# A nanobody against ClpS, one question at a time

At the end of a helix in ClpS sits a methionine that several side chains of our starting nanobody touch at once. Our target is this ATP-dependent Clp protease adapter protein, from Rhizobiaceae. All structures and binding effects here are computed predictions, not laboratory measurements.

Target sequence: MAGDTTLTPKTTTKPKLERPKLYKVMLVNDDYTPREFVTMVLKAVFRMSEDTGRRVMMTAHQMGVAVVVVCTKDIAETKATEAIDLAKEAGFPLMFTTEPEE

Starting nanobody: EVQLVESGGGLVQAGGSLRLSCAASGRTSSILYMGWFRQAPGKERTFVARIRWKRGRTYYADSVKGRFTISRDNAKNTVYLQMNSLKPEDTAIYYCAALVLSSGGFGELYWGQGTQVTVSS

Co-folded model of the target and the binder:
Amino acid sequence: MAGDTTLTPKTTTKPKLERPKLYKVMLVNDDYTPREFVTMVLKAVFRMSEDTGRRVMMTAHQMGVAVVVVCTKDIAETKATEAIDLAKEAGFPLMFTTEPEE
Amino acid sequence: EVQLVESGGGLVQAGGSLRLSCAASGRTSSILYMGWFRQAPGKERTFVARIRWKRGRTYYADSVKGRFTISRDNAKNTVYLQMNSLKPEDTAIYYCAALVLSSGGFGELYWGQGTQVTVSS
Repeated sequence: MAGDTTLTPKTTTKPKLERPKLYKVMLVNDDYTPREFVTMVLKAVFRMSEDTGRRVMMTAHQMGVAVVVVCTKDIAETKATEAIDLAKEAGFPLMFTTEPEE
Repeated sequence: EVQLVESGGGLVQAGGSLRLSCAASGRTSSILYMGWFRQAPGKERTFVARIRWKRGRTYYADSVKGRFTISRDNAKNTVYLQMNSLKPEDTAIYYCAALVLSSGGFGELYWGQGTQVTVSS
């Protein structure tokens, strides 16, 4: 029998084997997207406060990337897509990517 | 609440080498990335190199590729910068940085105090 740690045989046909593997949503710096817009996306999509959003935006500026959130793969991909689509609608090349936490 | 302490800076002739170290203490289990930045007199602080803490993947600024190597020792919570073939334009204060996962789920950036590297011709 498969548990979360032992990976024993499947217990039912339905329970998806969501491994407890987390993913980072990464904000990628670019030279074209205004800082105010980046902060707005972080607030709207990732529910950051103004202060946190500015700090994460500045981290991306300084390091070239920033970690926005760590969550499950499906949520990370959904949130990254929402943010990318918002930027695309506004005409900016702002990019978010996902990668494993480890 | 991560503290970073750099060491290894100094005066060196062009063509020479130096190895910088940066020891992290405090909430080190949440470190995602560590890296090196530098600030030349009158200039903005710029990226030099960073390393993904657990998997060790490295990233470099174009100006240092092939000359500088970032590495880490996870057991000692220490990141290193091996600087070879040094040029006068590498003269700067070198800062260690750590990107640490906050309780809120985003990365927080922490800085060391810096160590001076001076490359004479």

Numbering is sequential along each chain rather than by antibody convention. Mutations are always in the binder, and each step is compared with the incumbent, the best design so far.

## The aromatic contacts and the charged edge

Q: Do Y33->F, R52->Y and F106->Y make this a better binder?

A: No, a far worse one is predicted. Binder Y33, in CDR1, hydrogen-bonds to target K24 and E99; binder R52, in CDR2, salt-bridges to that E99; and binder F106, in CDR3, rests against target T52, V56 and V68. The variant cannot be placed reliably, and we cannot apportion blame.

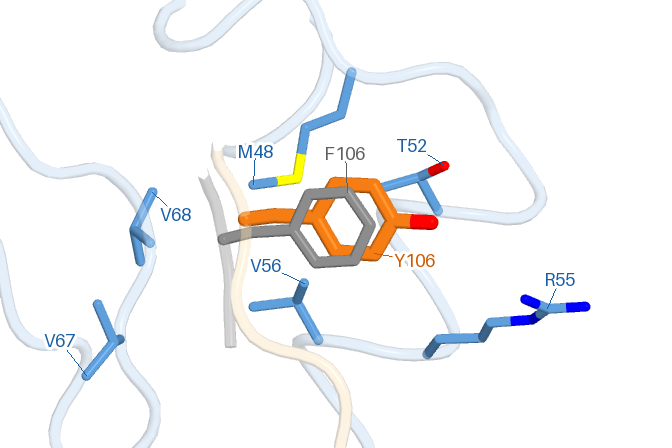
F106->Y beside target T52, V56 and V68, with the old side chain gray, the new orange and target residues blue. Here and below, any dashes link polar atoms that lie close in one sampled model; the text goes by what most predictions agree on, which may be fewer bonds.

Q: Would ordering S30->G, R52->Y and S103->Y give us a better binder?

A: No, we expect a far worse one. Neither binder serine has a steady contact, and the variant's pose is uncertain. Losing the salt bridge to target E99 is a suspect in both steps, though never tested alone.

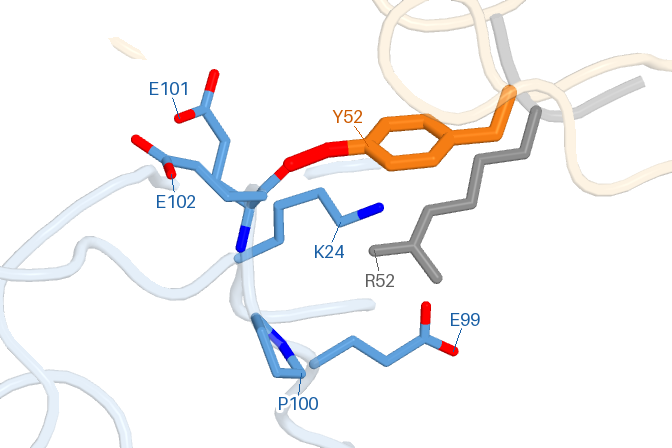
R52->Y near target K24, E99 and E102.

Q: Would the Y33->R variant bind better or worse than the incumbent?

A: Far worse, by prediction. Besides its hydrogen bonds, the tyrosine lies against target M26. No dependable pose emerges for arginine; a flexible cation probably substitutes poorly for the ring.

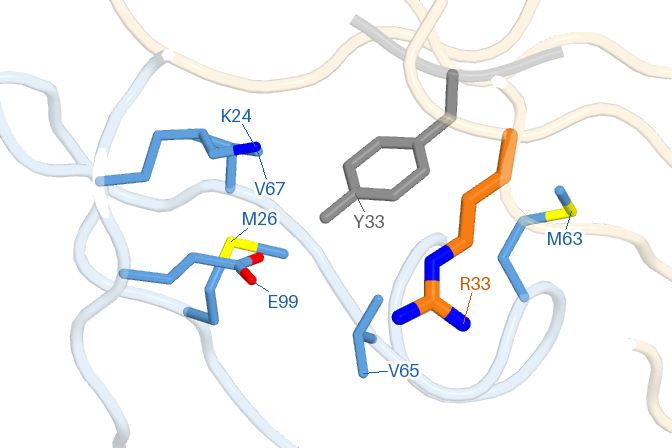
Y33->R among target K24, M26 and E99.

## Target M63 and the neighboring strand

Q: Is R50->K harmful or helpful?

A: Helpful, the prediction says, so this becomes the incumbent. Lysine keeps the hydrogen bond to target M63's backbone but gives up arginine's packing there. Binder Y33 now meets M63 and binder L99 reaches target T59, although binder Y33 and R52 lose hydrogen bonds. Perhaps the slimmer lysine lets its neighbors settle closer.

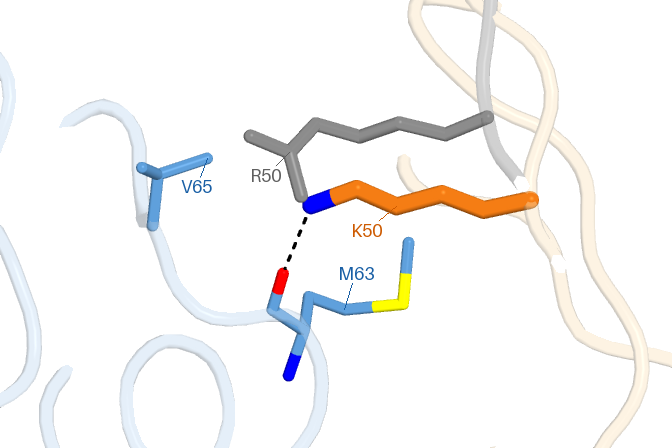
R50->K beside target M63 and V65.

Q: Does L99->G make a better binder?

A: No, the modelled binder is far worse. Glycine removes the side chain that touches target T59, and no trustworthy pose remains. The leucine may also brace CDR3.

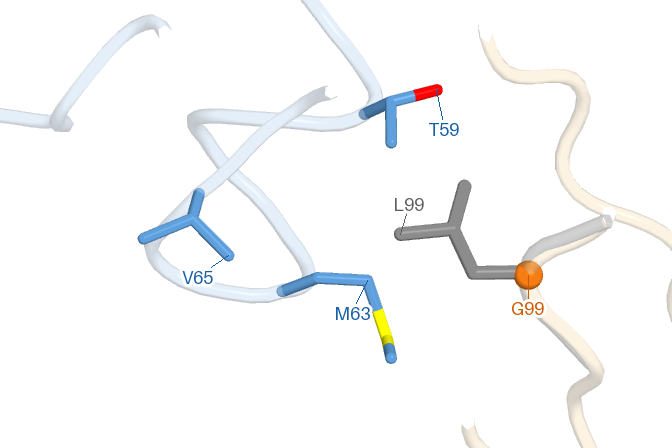
L99->G, laid onto the earlier pose, near target T59, M63 and V65.

Q: Would ordering G105->P improve on what we have?

A: No, predicted binding is far worse. The glycine's backbone hydrogen-bonds to that of target V70, whereas proline only grazes the strand. Binder Y33, L99 and F106 each lose some packing, suggesting that the rigid ring distorts the loop's fit.

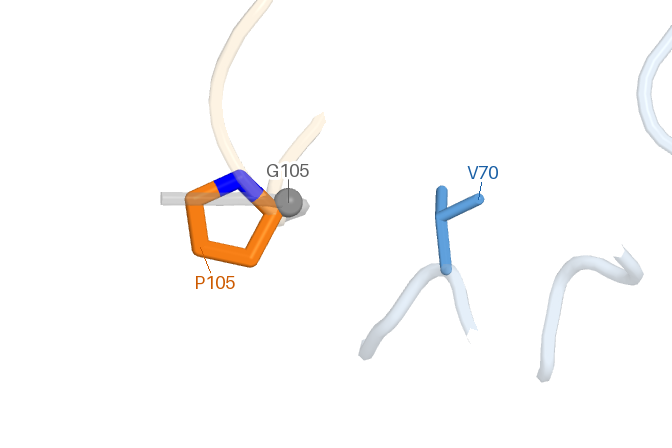
G105->P beside target V70.

Q: Would K50->G, R55->P and F106->L bind better or worse together?

A: Far worse, as computed. In the incumbent, these positions supply the bond to target M63, a salt bridge to target E102 and aromatic packing on target V56 and V68. Without a credible new pose, the effects remain tangled.

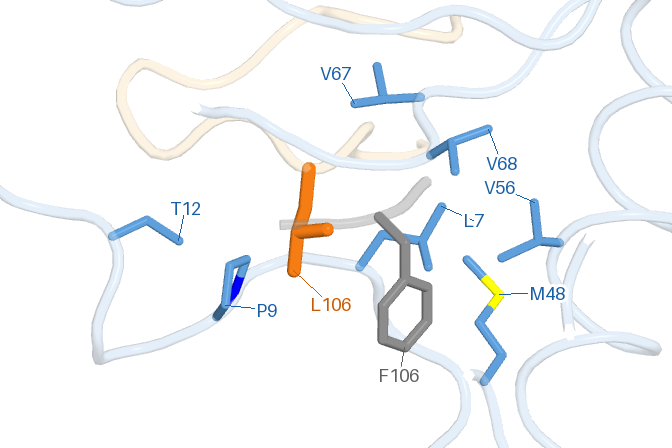
F106->L near target M48, V56 and V68.

Q: Are Y33->H, L99->Y and G107->D harmful or helpful?

A: Very harmful, by prediction. Binder Y33 and L99 pack around the target helix's end, while binder G107 pairs backbones with target V67. Added bulk or buried charge could interfere, but the variant's placement is too uncertain to tell.

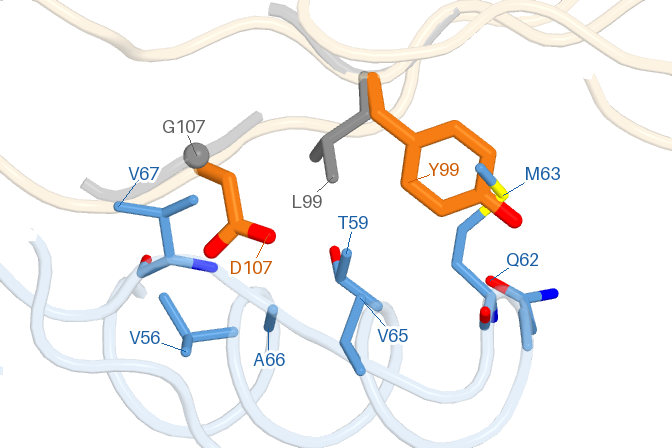
G107->D and L99->Y, laid onto the earlier pose, near target T59, M63 and V67.

## The hydrophobic patch and CDR1

Q: Do R52->K and F106->P make a better binder?

A: Yes, a far better one is predicted, and both carry forward. Lysine keeps the salt bridge to target E99 without arginine's close approach to the positive target K24. Proline retains target V56 and V68, trading T52 for the greasier M48. Binder L101 shifts onto target K24 and V67, and binder G105 loses its bond to target V70. Reduced repulsion or a suitably stiffened loop could explain the gain.

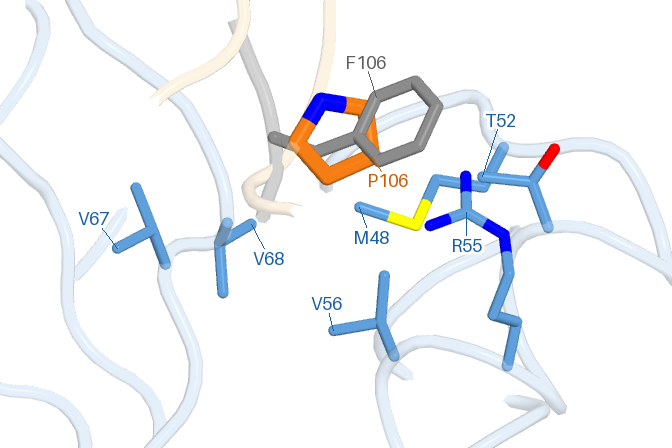
F106->P among target M48, T52, V56 and V68.

Q: Would ordering Y33->P give us a better binder?

A: No, we expect a far worse one. Tyrosine now leans on target V65, and the proline variant finds no reliable pose. It plausibly sacrifices packing and bends CDR1.

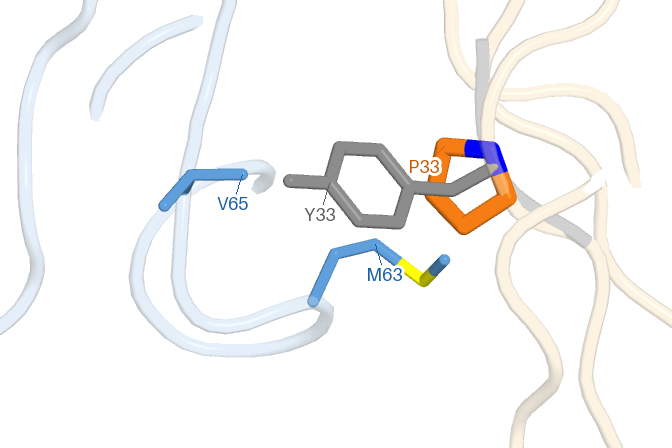
Y33->P beside target M63 and V65.

Q: Would L32->K bind better or worse than the incumbent?

A: Far worse, in the model. Leucine only brushes target K24 and V67. Lysine gains a hydrogen bond to target E101's backbone but brings positive charge beside K24, and repulsion probably outweighs that bond.

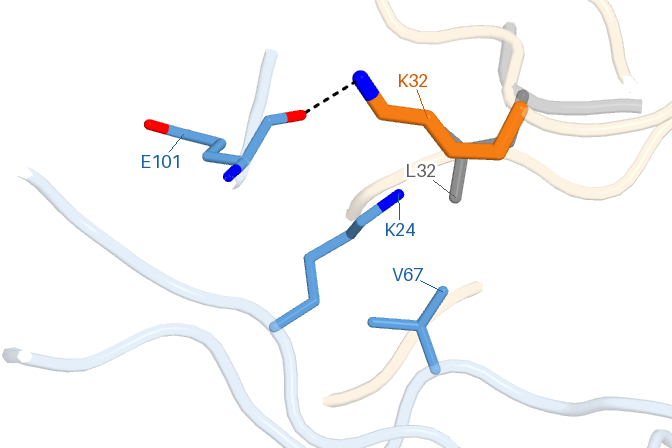
L32->K near target K24, V67 and E101.

## The helix face

Q: Are Y33->R, K50->R and L109->I harmful or helpful?

A: Harmful, according to the prediction. Isoleucine keeps leucine's contacts with target T59, Q62 and M63, and both arginines hydrogen-bond to the target backbone. Binder P106 loses target V68, but other packing is gained, so the contacts do not clearly explain the decline.

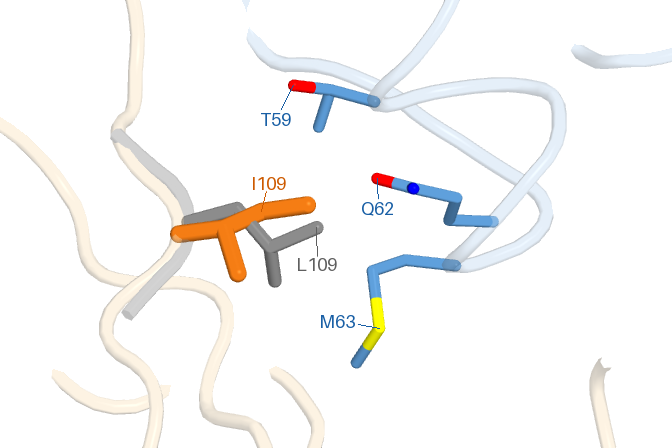
L109->I against target T59, Q62 and M63.

Q: Do E108->Q and L109->A make a better binder?

A: No, the computed result is far worse. Glutamine hydrogen-bonds to target R55, which glutamate hardly reaches, but alanine loses target T59 and Q62, keeping only M63. Binder K50 also loses its hydrogen bond. Thinner coverage of the helix is a plausible cause, though not isolated.

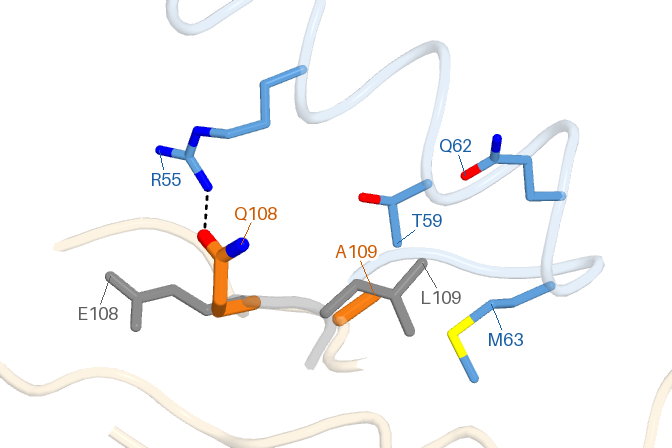
L109->A and E108->Q near target R55, T59, Q62 and M63.

Q: Would ordering K50->S, A97->V and L101->F improve matters?

A: No, expected binding is far worse. Serine is probably too short to reach target M63 as lysine does, while the other mutations add bulk near target M63 and V67. With no dependable pose, these remain guesses.

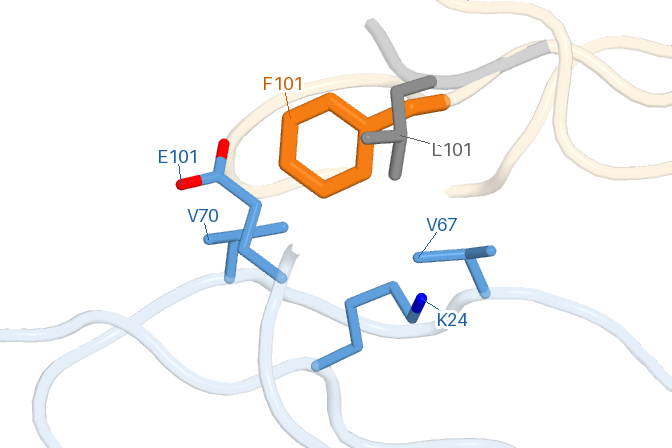
L101->F, laid onto the earlier pose, near target K24, V67 and V70.

## Target K24 and the valine-rich strand

Q: Would L32->D, L101->V and G107->S bind better or worse together?

A: Better, by prediction, and all three join the incumbent. Aspartate turns a glancing contact into a salt bridge with target K24, despite nearby target E99. Valine keeps target V67 and leaves K24. Serine preserves glycine's backbone bonds to target R55 and V67, adding packing and another hydrogen bond at V67. Charge pairing fits the opposite result for L32->K, but no mutation earns sole credit.

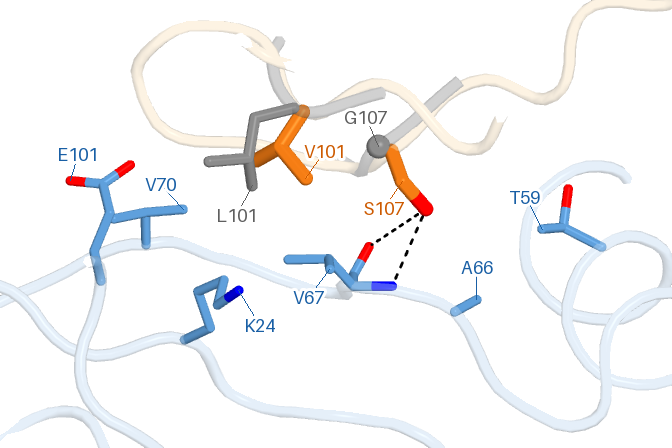
G107->S and L101->V near target K24, A66 and V67.

Q: Are A97->V and G105->F harmful or helpful?

A: Very harmful, as modelled. Valine firms up a faint contact with target M63, but phenylalanine merely skims target V68, and binder Y33 loses target M63 and V65. Either larger side chain might push the binder out of register.

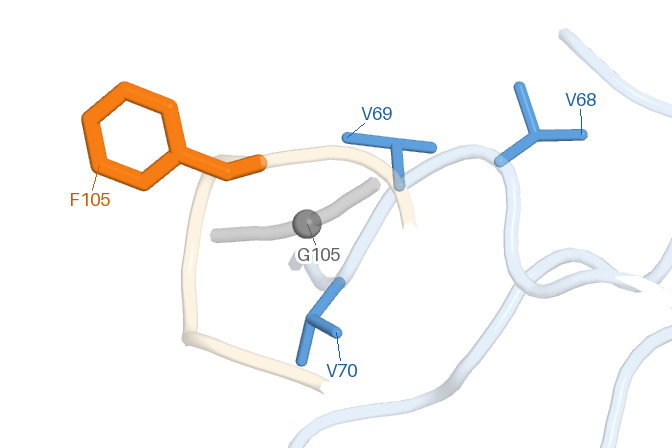
G105->F beside target V68, V69 and V70.

Q: Do R55->N and S107->E make a better binder?

A: No, a far worse one is predicted. Asparagine cannot replace binder R55's salt bridge to target E102, and glutamate may be too large and charged for serine's place against target V67. The variant has no reliable pose to check.

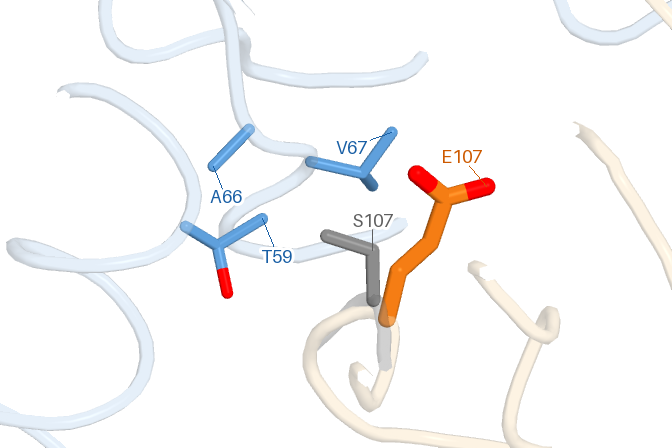
S107->E near target T59, A66 and V67.

Q: Would ordering S102->G give us a better binder?

A: No, we expect an equivalent one, so the incumbent stays. Neither residue touches the target steadily, which may explain the indifference.

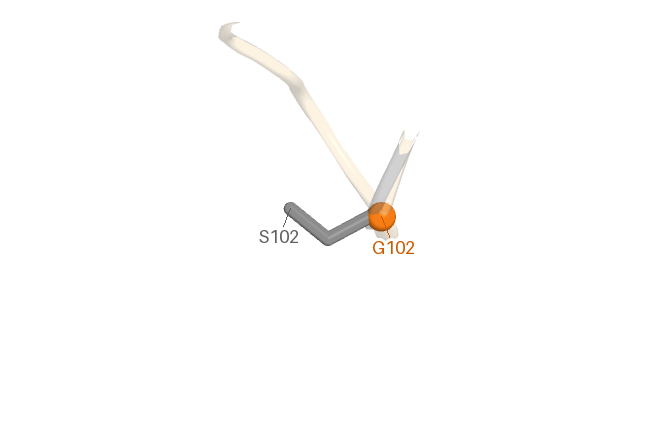
S102->G, with no target residue close enough to draw.

Q: Would E108->P bind better or worse than the incumbent?

A: Far worse, the computation says. Glutamate scarcely touches target R55 and proline has no steady contact, yet binder V101 and P106 lose packing on target V67 and V68, and binder G104 loses its backbone bond to target V70. Proline here probably reshapes CDR3.

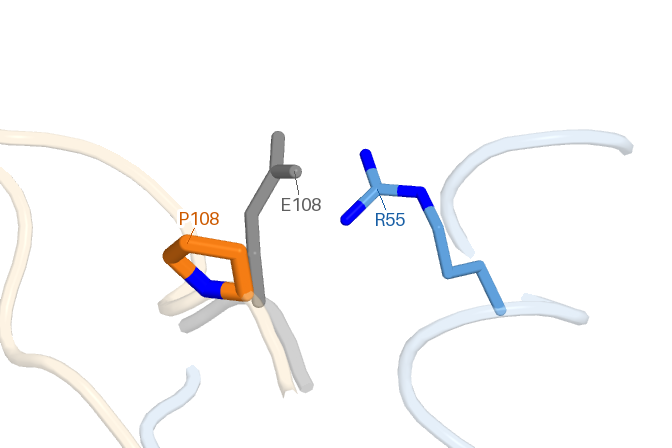
E108->P near target R55.

## The whole interface

The best design carries L32->D, R50->K, R52->K, L101->V, F106->P and G107->S. It is predicted to bind far better than the start, with a confidently modelled interface.

Final sequence: EVQLVESGGGLVQAGGSLRLSCAASGRTSSIDYMGWFRQAPGKERTFVAKIKWKRGRTYYADSVKGRFTISRDNAKNTVYLQMNSLKPEDTAIYYCAALVVSSGGPSELYWGQGTQVTVSS

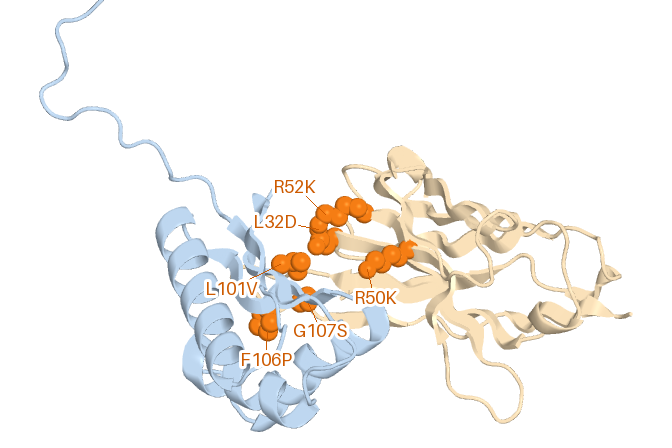
The final complex, with the target pale blue, the binder pale orange and side chains that differ from the start as orange spheres.

What, then, does ClpS want? Around target M63, the predictions favor aromatic and aliphatic cover from binder Y33, F37 and L109, with binder K50 bonding to the target backbone. Along the valine-rich strand, they favor compact binder residues: V101 and S107 against target V67, G104 pairing with target V70, and P106 on target M48, V56 and V68. At the charged edge, they favor complementary partners: binder D32 for target K24, binder K52 for target E99, and binder K54 and R55 for target E102. Of the retained mutations, only R50->K is tested alone.

The predictions disfavor lysine at binder position 32, replacing Y33, stripping L99 to glycine, and proline at 105 or 108. Less certainly, because the mutations come in groups, they also disfavor acidic side chains at 107 and shrinking L109.